# Redesigning a minibinder against a hemerythrin family protein

The surface covered by this binder was mostly helical, with hydrophobic side chains lying among charged ones and the target's N-terminus at one edge. It belonged to a hemerythrin family protein from a Bacillota bacterium. The binder had 64 residues, forming two helices joined by a loop.

Target sequence: MVMQWRDDLATGVELIDSQHQELIARVNRLLTACHEGRGKAEVADIVDFLGHYVVTHFRDEEELQRSVAYPEYDAHKTMHEKFLADYNQLKGQLETEGATVRLVVLVNKVVVDWLVHHISRVDKAFAAYYREQTSNKR

Starting binder: QLEEIRAHKKELKELLVEYRRLKAEGPDSIFFSEDDEDSALAQFMKELQARYDALDAEEAALEQ

Structure prediction before any mutation:
């Protein structure tokens, strides 16, 4: 399974849209590695990527949402906070137990179910709202 | 080569077995707190099973 970038995910803000494209690319890299029997070899890289990249992305996205008074900002921020809590548990497991089969499955659960759902539904809803808020400035 | 196929099958099998174990453990603070059999993860695991089955057939053909 490969998550694909679609134009209806675009906010029109290059920074946010490029961050989503990079997240999608990294999700696909992990999924491909698992399909090819290399999940344990790649899982530490994705955990490291998420720790550096996603925090910055969530901050940038939340700032954009505040700038347009997005009605669902509080709910969206809460979802980001839940993800970070789950991520920190996975990072802790990596640090204490290494790249186990259990960790690969758990990272896939977090990455596949959460990030795919979050981008394709929750972030898509924000993108549509943002485009509508800015389309009448022409 | 057979060695690569067997290693590939082993990695896939380990993931598939662990996924089933985690599902059977029931709700967890991080994982499987959602009851969604058609989830993106469930679909991905079906793809891994299909890959395993294809490798199994390939291994059998090479052992002829």
């Amino acid at each position: 399974m490969v998550m694909q970038w679609r134009d209806d995910l675009a906010t029109g803000v290059e920074l946010i849209d490029s961050q989503h494209q990079e997240l999608i690319a990294r999700v696909n890299r992990l999924l491909t590695a698992c399909h090819e029997g290399r999940g344990k070899a790649e899982v530490a890289d994705i955990v490291d990527f998420l720790g550096h990249y996603v925090v910055t992305h969530f901050r940038d996205e939340e700032e954009l949402q505040r700038s347009v008074a997005y009605p669902e900002y509080d709910a969206h921020k809460t979802m980001h906070e839940k993800f970070l809590a789950d991520y920190n548990q996975l990072k802790g497991q990596l640090e204490t137990e290494g790249a186990t089969v259990r960790l690969v499955v758990l990272v896939n659960k977090v990455v596949v179910d959460w990030l795919v759902h979050h981008i394709s539904r929750v972030d898509k809803a924000f993108a549509a709202y943002y485009r509508e808020q800015t389309s009448n400035k022409r | 080569q057979l060695e690569e196929i067997r290693a590939h099958k082993k990695e896939l099998k380990e993931l598939l077995v662990e996924y089933r174990r985690l599902k059977a453990e029931g709700p967890d603070s991080i994982f499987f707190s959602e009851d969604d059999e058609d989830s993106a993860l469930a679909q991905f695991m079906k793809e891994l099973q299909a890959r395993y089955d294809a490798l199994d057939a390939e291994e059998a053909a090479l052992e002829q």

All structures and effects described here came from a prediction model, and real binding may differ. Each mutant was built on, and compared with, the best design up to that point, called the baseline. Substitutions always refer to the binder.

## p.His8Arg and p.Ala40Ile

Predicted affinity held steady with p.His8Arg and p.Ala40Ile. In helix 1, His8 had hydrogen-bonded to the target backbone at His35 and Glu36. Arginine kept only the Glu36 bond and approached the target's like-charged Arg38. In helix 2, isoleucine extended alanine's contact with target Val112 to Met1, Met3 and Val116, without net benefit.

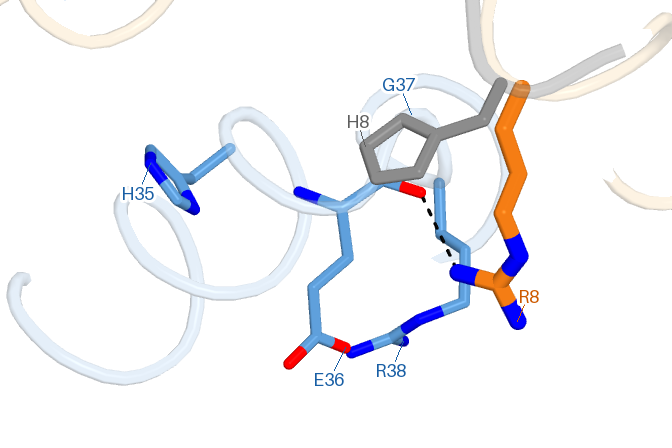
The p.His8Arg site beside target His35, Glu36, Gly37 and Arg38, with the old side chain gray, the new one orange and target residues blue. In every panel, a dashed line is a polar contact in that particular model; a bond that most other predictions lack is treated as absent in the text.

## p.Glu25Asp and p.Glu47Leu

The pair p.Glu25Asp and p.Glu47Leu was predicted to be tolerated. Shortening Glu25 in helix 1 removed a salt bridge to target Arg102, while leucine in helix 2 gave up Glu47's hydrogen bond to the backbone of target Met1. Neither interaction seemed essential.

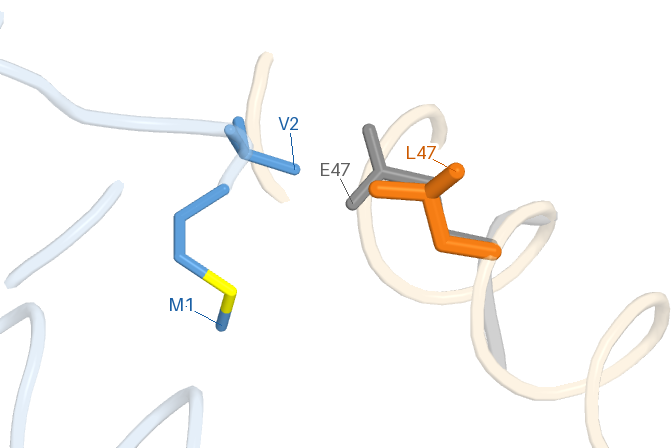
Binder p.Glu47Leu with target Met1 and Val2.

## p.Glu11Phe and p.Asp35Glu

With p.Glu11Phe and p.Asp35Glu, predicted affinity rose. Glu11 in helix 1 had touched target Gly37 and formed a salt bridge with Lys40. Phenylalanine instead lay against the target's Cys34, Gly37 and Gly39. Glycines leave backbone exposed, which may suit a flat ring. Loop position 35 made no lasting contact before or after, so the ring was the likelier contributor. Both substitutions entered the baseline.

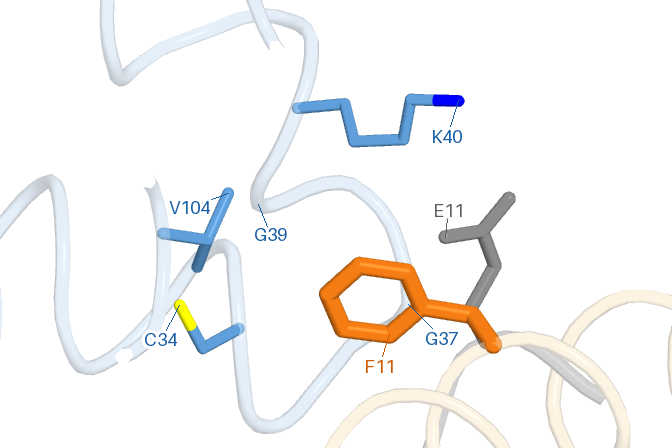
Binder p.Glu11Phe among target Cys34, Gly37, Gly39 and Lys40.

## p.Leu15Ile, p.Leu41Tyr and p.Phe44Ile

Predicted affinity fell steeply when p.Leu15Ile, p.Leu41Tyr and p.Phe44Ile were combined. Binder positions 15 and 44, on different helices, both lost touch with target Cys34, and position 44 also left Met1. Tyr41 in helix 2 kept leucine's contacts with target Asn108 and Lys109, adding Val112 and a hydrogen bond to the Val105 backbone. Poorer packing around Cys34 may have outweighed those additions.

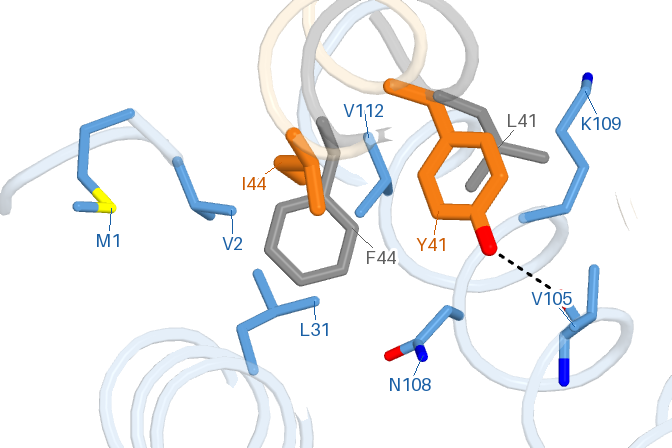
Binder p.Leu41Tyr and p.Phe44Ile with target Met1, Leu31, Val105, Asn108 and Lys109.

## p.Phe11Thr and p.Arg21Lys

The mutant carrying p.Phe11Thr and p.Arg21Lys had lower predicted affinity. Of the target residues under Phe11, the small threonine reached only Gly37. Lys21 in helix 1 avoided the old arginine's closeness to target Arg102, which should have eased repulsion, so losing the ring was the more plausible cause.

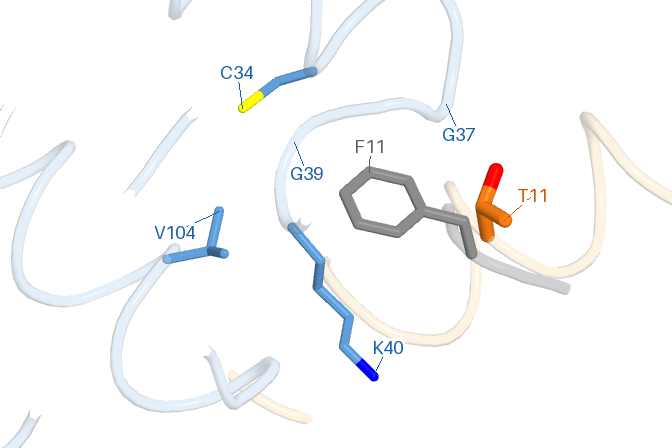
Binder p.Phe11Thr near target Cys34, Gly37 and Gly39.

## p.Leu41Met and p.Phe44Met

Together, p.Leu41Met and p.Phe44Met were predicted to be damaging. Met41 retained leucine's contacts and added target Val112. Met44 stayed on target Leu31 but exchanged Met1 and Cys34 for Asn108. A flexible chain may have filled this site less well than a rigid ring, although either methionine could have been responsible.

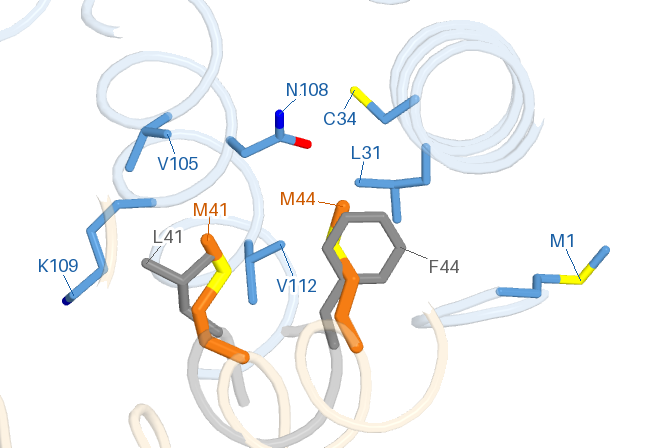
Binder p.Leu41Met and p.Phe44Met with target Leu31, Cys34, Asn108, Lys109 and Val112.

## p.Glu18Leu, p.Leu41Glu and p.Leu48Asn

Combining p.Glu18Leu, p.Leu41Glu and p.Leu48Asn sent predicted affinity sharply down. The model could not place this mutant reliably, leaving only the old contacts as clues. Glu18 in helix 1 had paired with target Arg102 and lain against Val101 and Val105, while Leu48 in helix 2 had rested on target His35. Removing a salt bridge and making both leucine sites polar offered several possible causes.

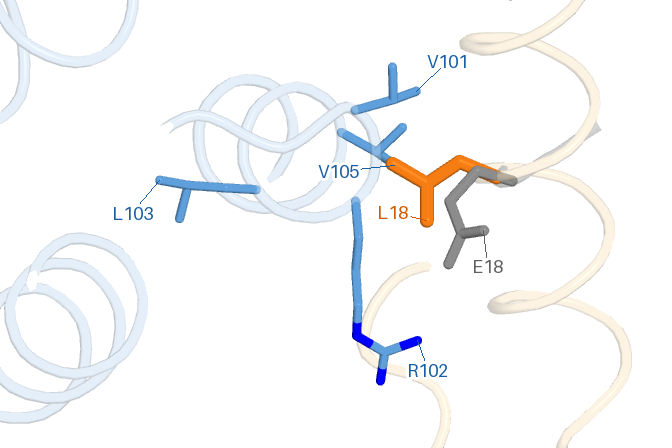
Binder p.Glu18Leu, laid onto the baseline's pose, beside target Val101, Arg102 and Val105.

## p.Gln43Tyr, p.Phe44Met and p.Leu48Trp

Predicted affinity dropped with p.Gln43Tyr, p.Phe44Met and p.Leu48Trp, all in helix 2. Gln43 had only grazed target Met1, and tyrosine found no stable partner. Met44 again lost target Met1 and Cys34. Tryptophan spread from target His35 onto Leu31 and Cys34, but a ring at position 48 apparently could not make up for the other changes.

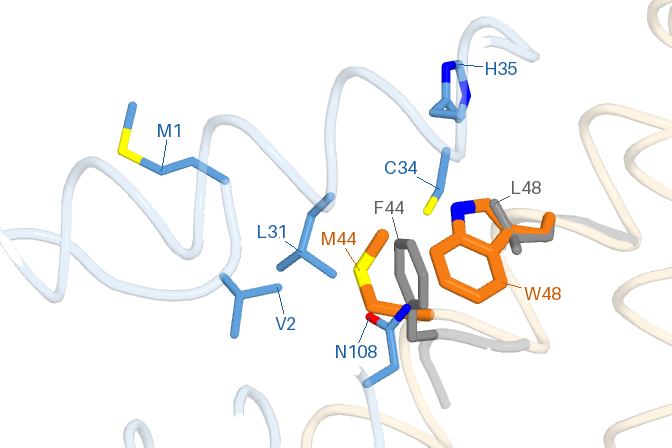
Binder p.Phe44Met and p.Leu48Trp around target Leu31, Cys34 and His35.

## p.Leu15Phe, p.Tyr19Met and p.Glu47Asp

The trio p.Leu15Phe, p.Tyr19Met and p.Glu47Asp left predicted affinity essentially unchanged. Unlike the earlier isoleucine, Phe15 kept target Cys34, and it traded Val101 for Val104 and Asn108. Met19 in helix 1 covered target Val105 as tyrosine had, while Asp47 let go of target Met1. This stretch of helix 1 seemed to have room for other hydrophobic shapes.

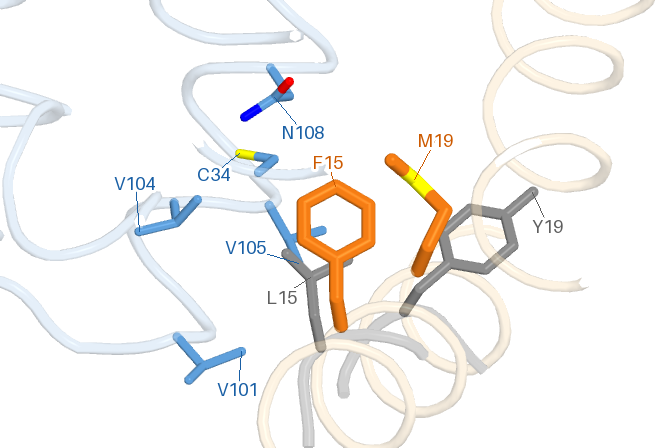
Binder p.Leu15Phe and p.Tyr19Met against target Cys34, Val104, Val105 and Asn108.

## p.Phe11Tyr, p.Phe31Tyr and p.Leu48Ala

The set p.Phe11Tyr, p.Phe31Tyr and p.Leu48Ala was predicted to be severely damaging. Tyr11 gained a hydrogen bond to the backbone of target Cys34 but left Gly39. In the loop, Tyr31 lost phenylalanine's contacts with target Asp86 and Val110, perhaps because a hydroxyl fitted poorly there. Ala48 scarcely reached target His35. The cost could not be assigned to any one change.

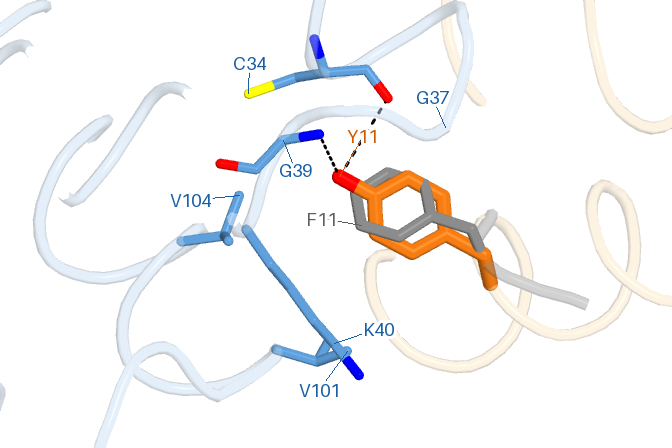
Binder p.Phe11Tyr with target Cys34, Gly37, Gly39 and Val101.

## p.Pro27Ala, p.Glu34Asp and p.Ala40Pro

The substitutions p.Pro27Ala, p.Glu34Asp and p.Ala40Pro were predicted to be advantageous. Loop position 27 stayed clear of the target. Glu34 had lacked a partner, but Asp34 formed a salt bridge with target Lys109 despite the nearby Asp113, and binder Glu35 now paired with that lysine too. Pro40 moved from alanine's contact with target Met1 onto Val112 and Val116, and its rigidity may have steadied the beginning of helix 2. All three joined the baseline, their separate contributions unresolved.

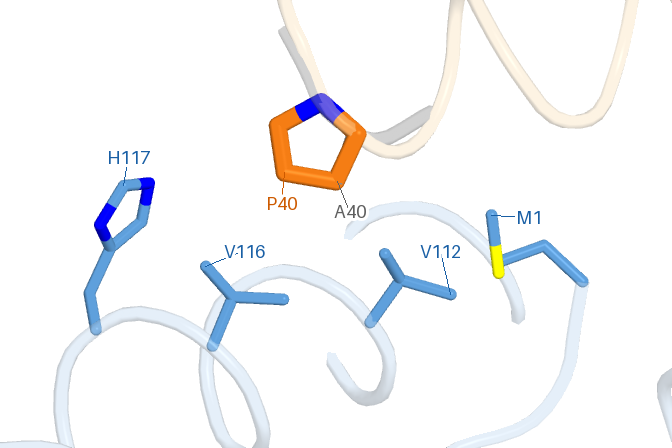
Binder p.Ala40Pro with target Met1, Val112 and Val116.

## p.Phe11Glu, p.Glu35Asp and p.Pro40Ala

Restoring starting residues through p.Phe11Glu, p.Glu35Asp and p.Pro40Ala lowered predicted affinity. Glu11 recovered its salt bridge to target Lys40 but abandoned Cys34 and Gly39. Asp35 no longer reached target Lys109, and Ala40 lost target Val116. This supported the earlier choices as a group.

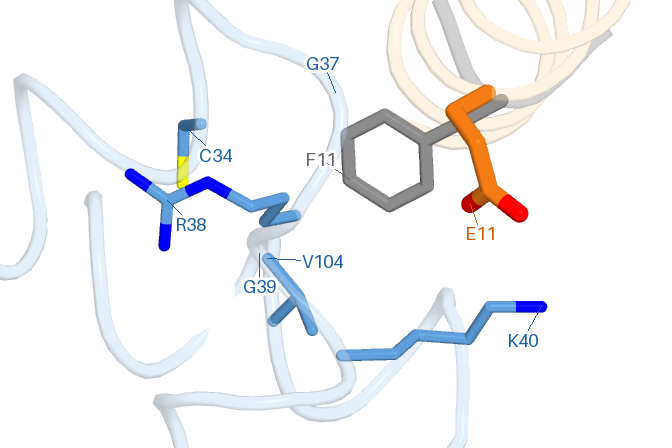
Binder p.Phe11Glu near target Cys34, Gly37, Gly39 and Lys40.

## p.His8Gln, p.Ile30Thr and p.Pro40Phe

A fall in predicted affinity followed p.His8Gln, p.Ile30Thr and p.Pro40Phe. Gln8 lacked histidine's hydrogen bond to the backbone of target His35. In the loop, Ile30 had rested on target Gln89 and Leu106, whereas threonine only brushed Gln89. Phe40 added target Met1 and Leu31 to proline's contacts, yet, as with isoleucine earlier, extra bulk here brought no evident reward.

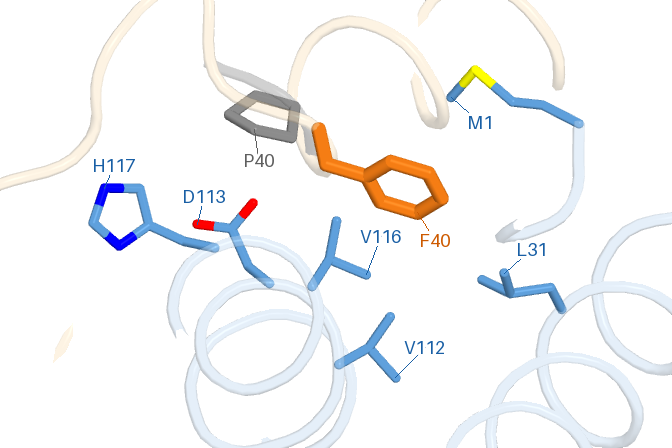
Binder p.Pro40Phe among target Met1, Leu31, Val112 and Val116.

## p.Arg21Ala, p.Phe44Tyr and p.Glu47Ile

Predicted affinity hardly moved with p.Arg21Ala, p.Phe44Tyr and p.Glu47Ile. Position 21 had no regular partner either way, and Ile47 released target Met1. Tyr44 lost target Cys34 but stayed on Leu31 and hydrogen-bonded to its backbone. Keeping an aromatic ring may therefore have mattered more than the Cys34 contact itself.

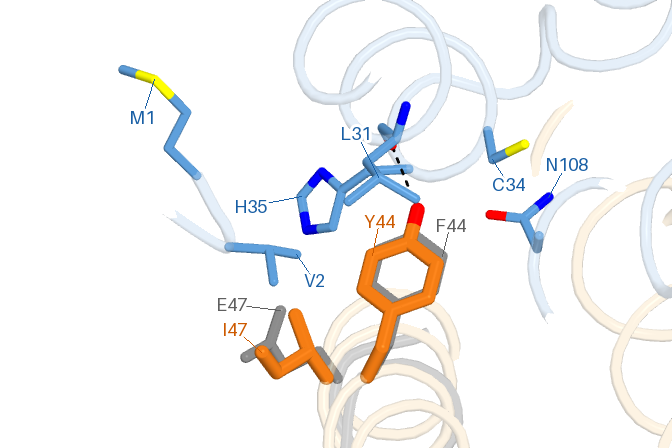
Binder p.Phe44Tyr and p.Glu47Ile with target Met1, Leu31, Cys34 and His35.

## p.Tyr19Phe and p.Ile30Ala

A large loss of predicted affinity came with p.Tyr19Phe and p.Ile30Ala. Phe19 kept target Val105 and added Asn108. Ala30, however, left target Gln89 and Leu106 for a faint contact with His117, and binder Phe31 came away from target Asp86, Gln89 and Leu90. Since methionine had been accepted at position 19, a displaced loop looked more to blame than the missing hydroxyl.

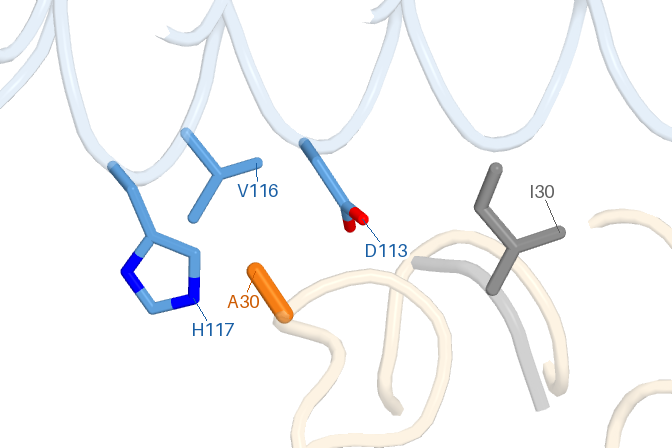
Binder p.Ile30Ala near target Asp113, Val116 and His117, with the old binder laid onto the new pose.

## p.Glu18Asp, p.Phe31Gln and p.Asp34Gln

Predicted affinity declined for p.Glu18Asp, p.Phe31Gln and p.Asp34Gln. The shorter Asp18 replaced glutamate's packing and salt bridge with a hydrogen bond to the backbone of target Arg102. Polar Gln31 vacated phenylalanine's site among target Asp86, Gln89, Leu90, Leu106 and Val110. Neutral Gln34 lost the salt bridge to target Lys109. Any of these could have contributed.

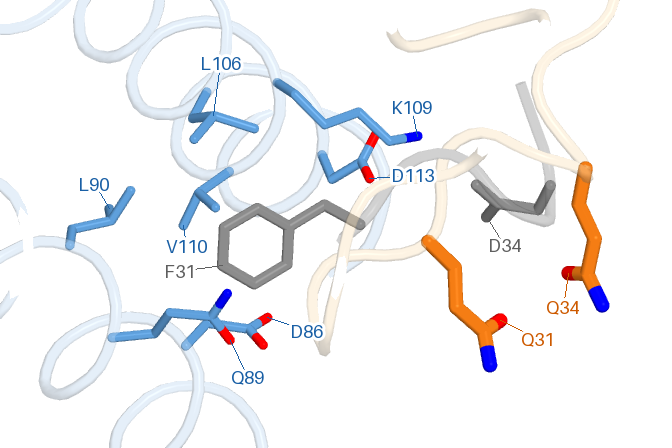
Binder p.Phe31Gln and p.Asp34Gln with target Asp86, Leu90, Leu106, Lys109 and Val110.

## p.Ile30Lys and p.Ala54Glu

The changes p.Ile30Lys and p.Ala54Glu were predicted to be tolerated. Lys30 gave up target Leu106 but still lay along Gln89 and gained a salt bridge to Asp86. Its long chain and charge may have held the loop where threonine and alanine had not. Position 54 in helix 2 remained off the interface.

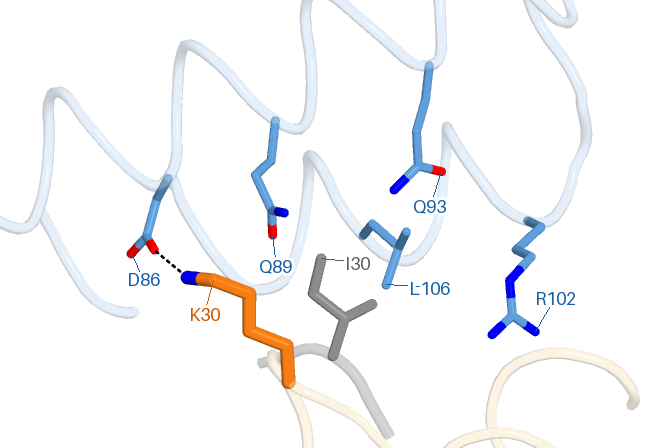
Binder p.Ile30Lys beside target Asp86, Gln89 and Leu106.

## p.Leu12Tyr, p.Leu41Met and p.Arg51Lys

With p.Leu12Tyr, p.Leu41Met and p.Arg51Lys, predicted affinity fell heavily. In helix 1, Leu12 had only skimmed target Cys34 and His35. Tyrosine pressed on His35 and hydrogen-bonded to its backbone, while binder His8 lost its own bond there. Met41 added target Val105, and Lys51 in helix 2 stayed on target His35. Crowding by tyrosine was possible, but the contacts did not explain so large a drop.

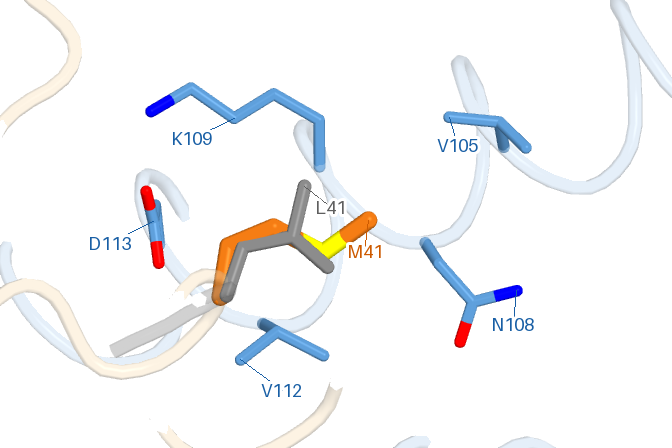
Binder p.Leu41Met with target Val105, Asn108, Lys109 and Asp113.

## What the predictions favored

The best design carried p.Glu11Phe, p.Pro27Ala, p.Glu34Asp, p.Asp35Glu and p.Ala40Pro. Its predicted affinity exceeded that of the starting binder, and its interface was modelled with confidence.

Final binder: QLEEIRAHKKFLKELLVEYRRLKAEGADSIFFSDEDEDSPLAQFMKELQARYDALDAEEAALEQ

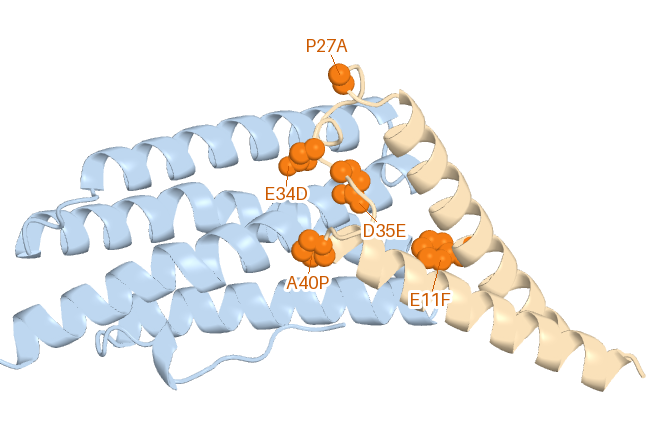
The final complex, with the target pale blue, the binder pale orange and side chains that differ from the start as orange spheres.

Every mutant combined substitutions, so the preferences at individual positions remained inferences. On helix 1, the predictions favored phenylalanine at 11 over the target's Cys34 and neighboring glycines, leucine or phenylalanine at 15 against target Val105, and glutamate at 18 for target Arg102. In the loop, they favored isoleucine or lysine at 30 along target Gln89, phenylalanine at 31 against target Leu90, Leu106 and Val110, and acidic residues at 34 and 35 for target Lys109.

On helix 2, the preferred arrangement had proline at 40 by target Val112 and Val116, an aromatic ring at 44 on target Leu31, and leucines at 41 and 48 against target Asn108 and His35, respectively. Every mutant that replaced either leucine had lower predicted affinity. Binder positions 21, 25, 47 and 54 appeared permissive.

The predictions argued against small residues at binder positions 11 and 30, polar replacements at 31, and loss of the ring at 44. Nor did they reliably reward added bulk or hydrogen bonds: preserving the packing of both helices and the loop seemed to count for more.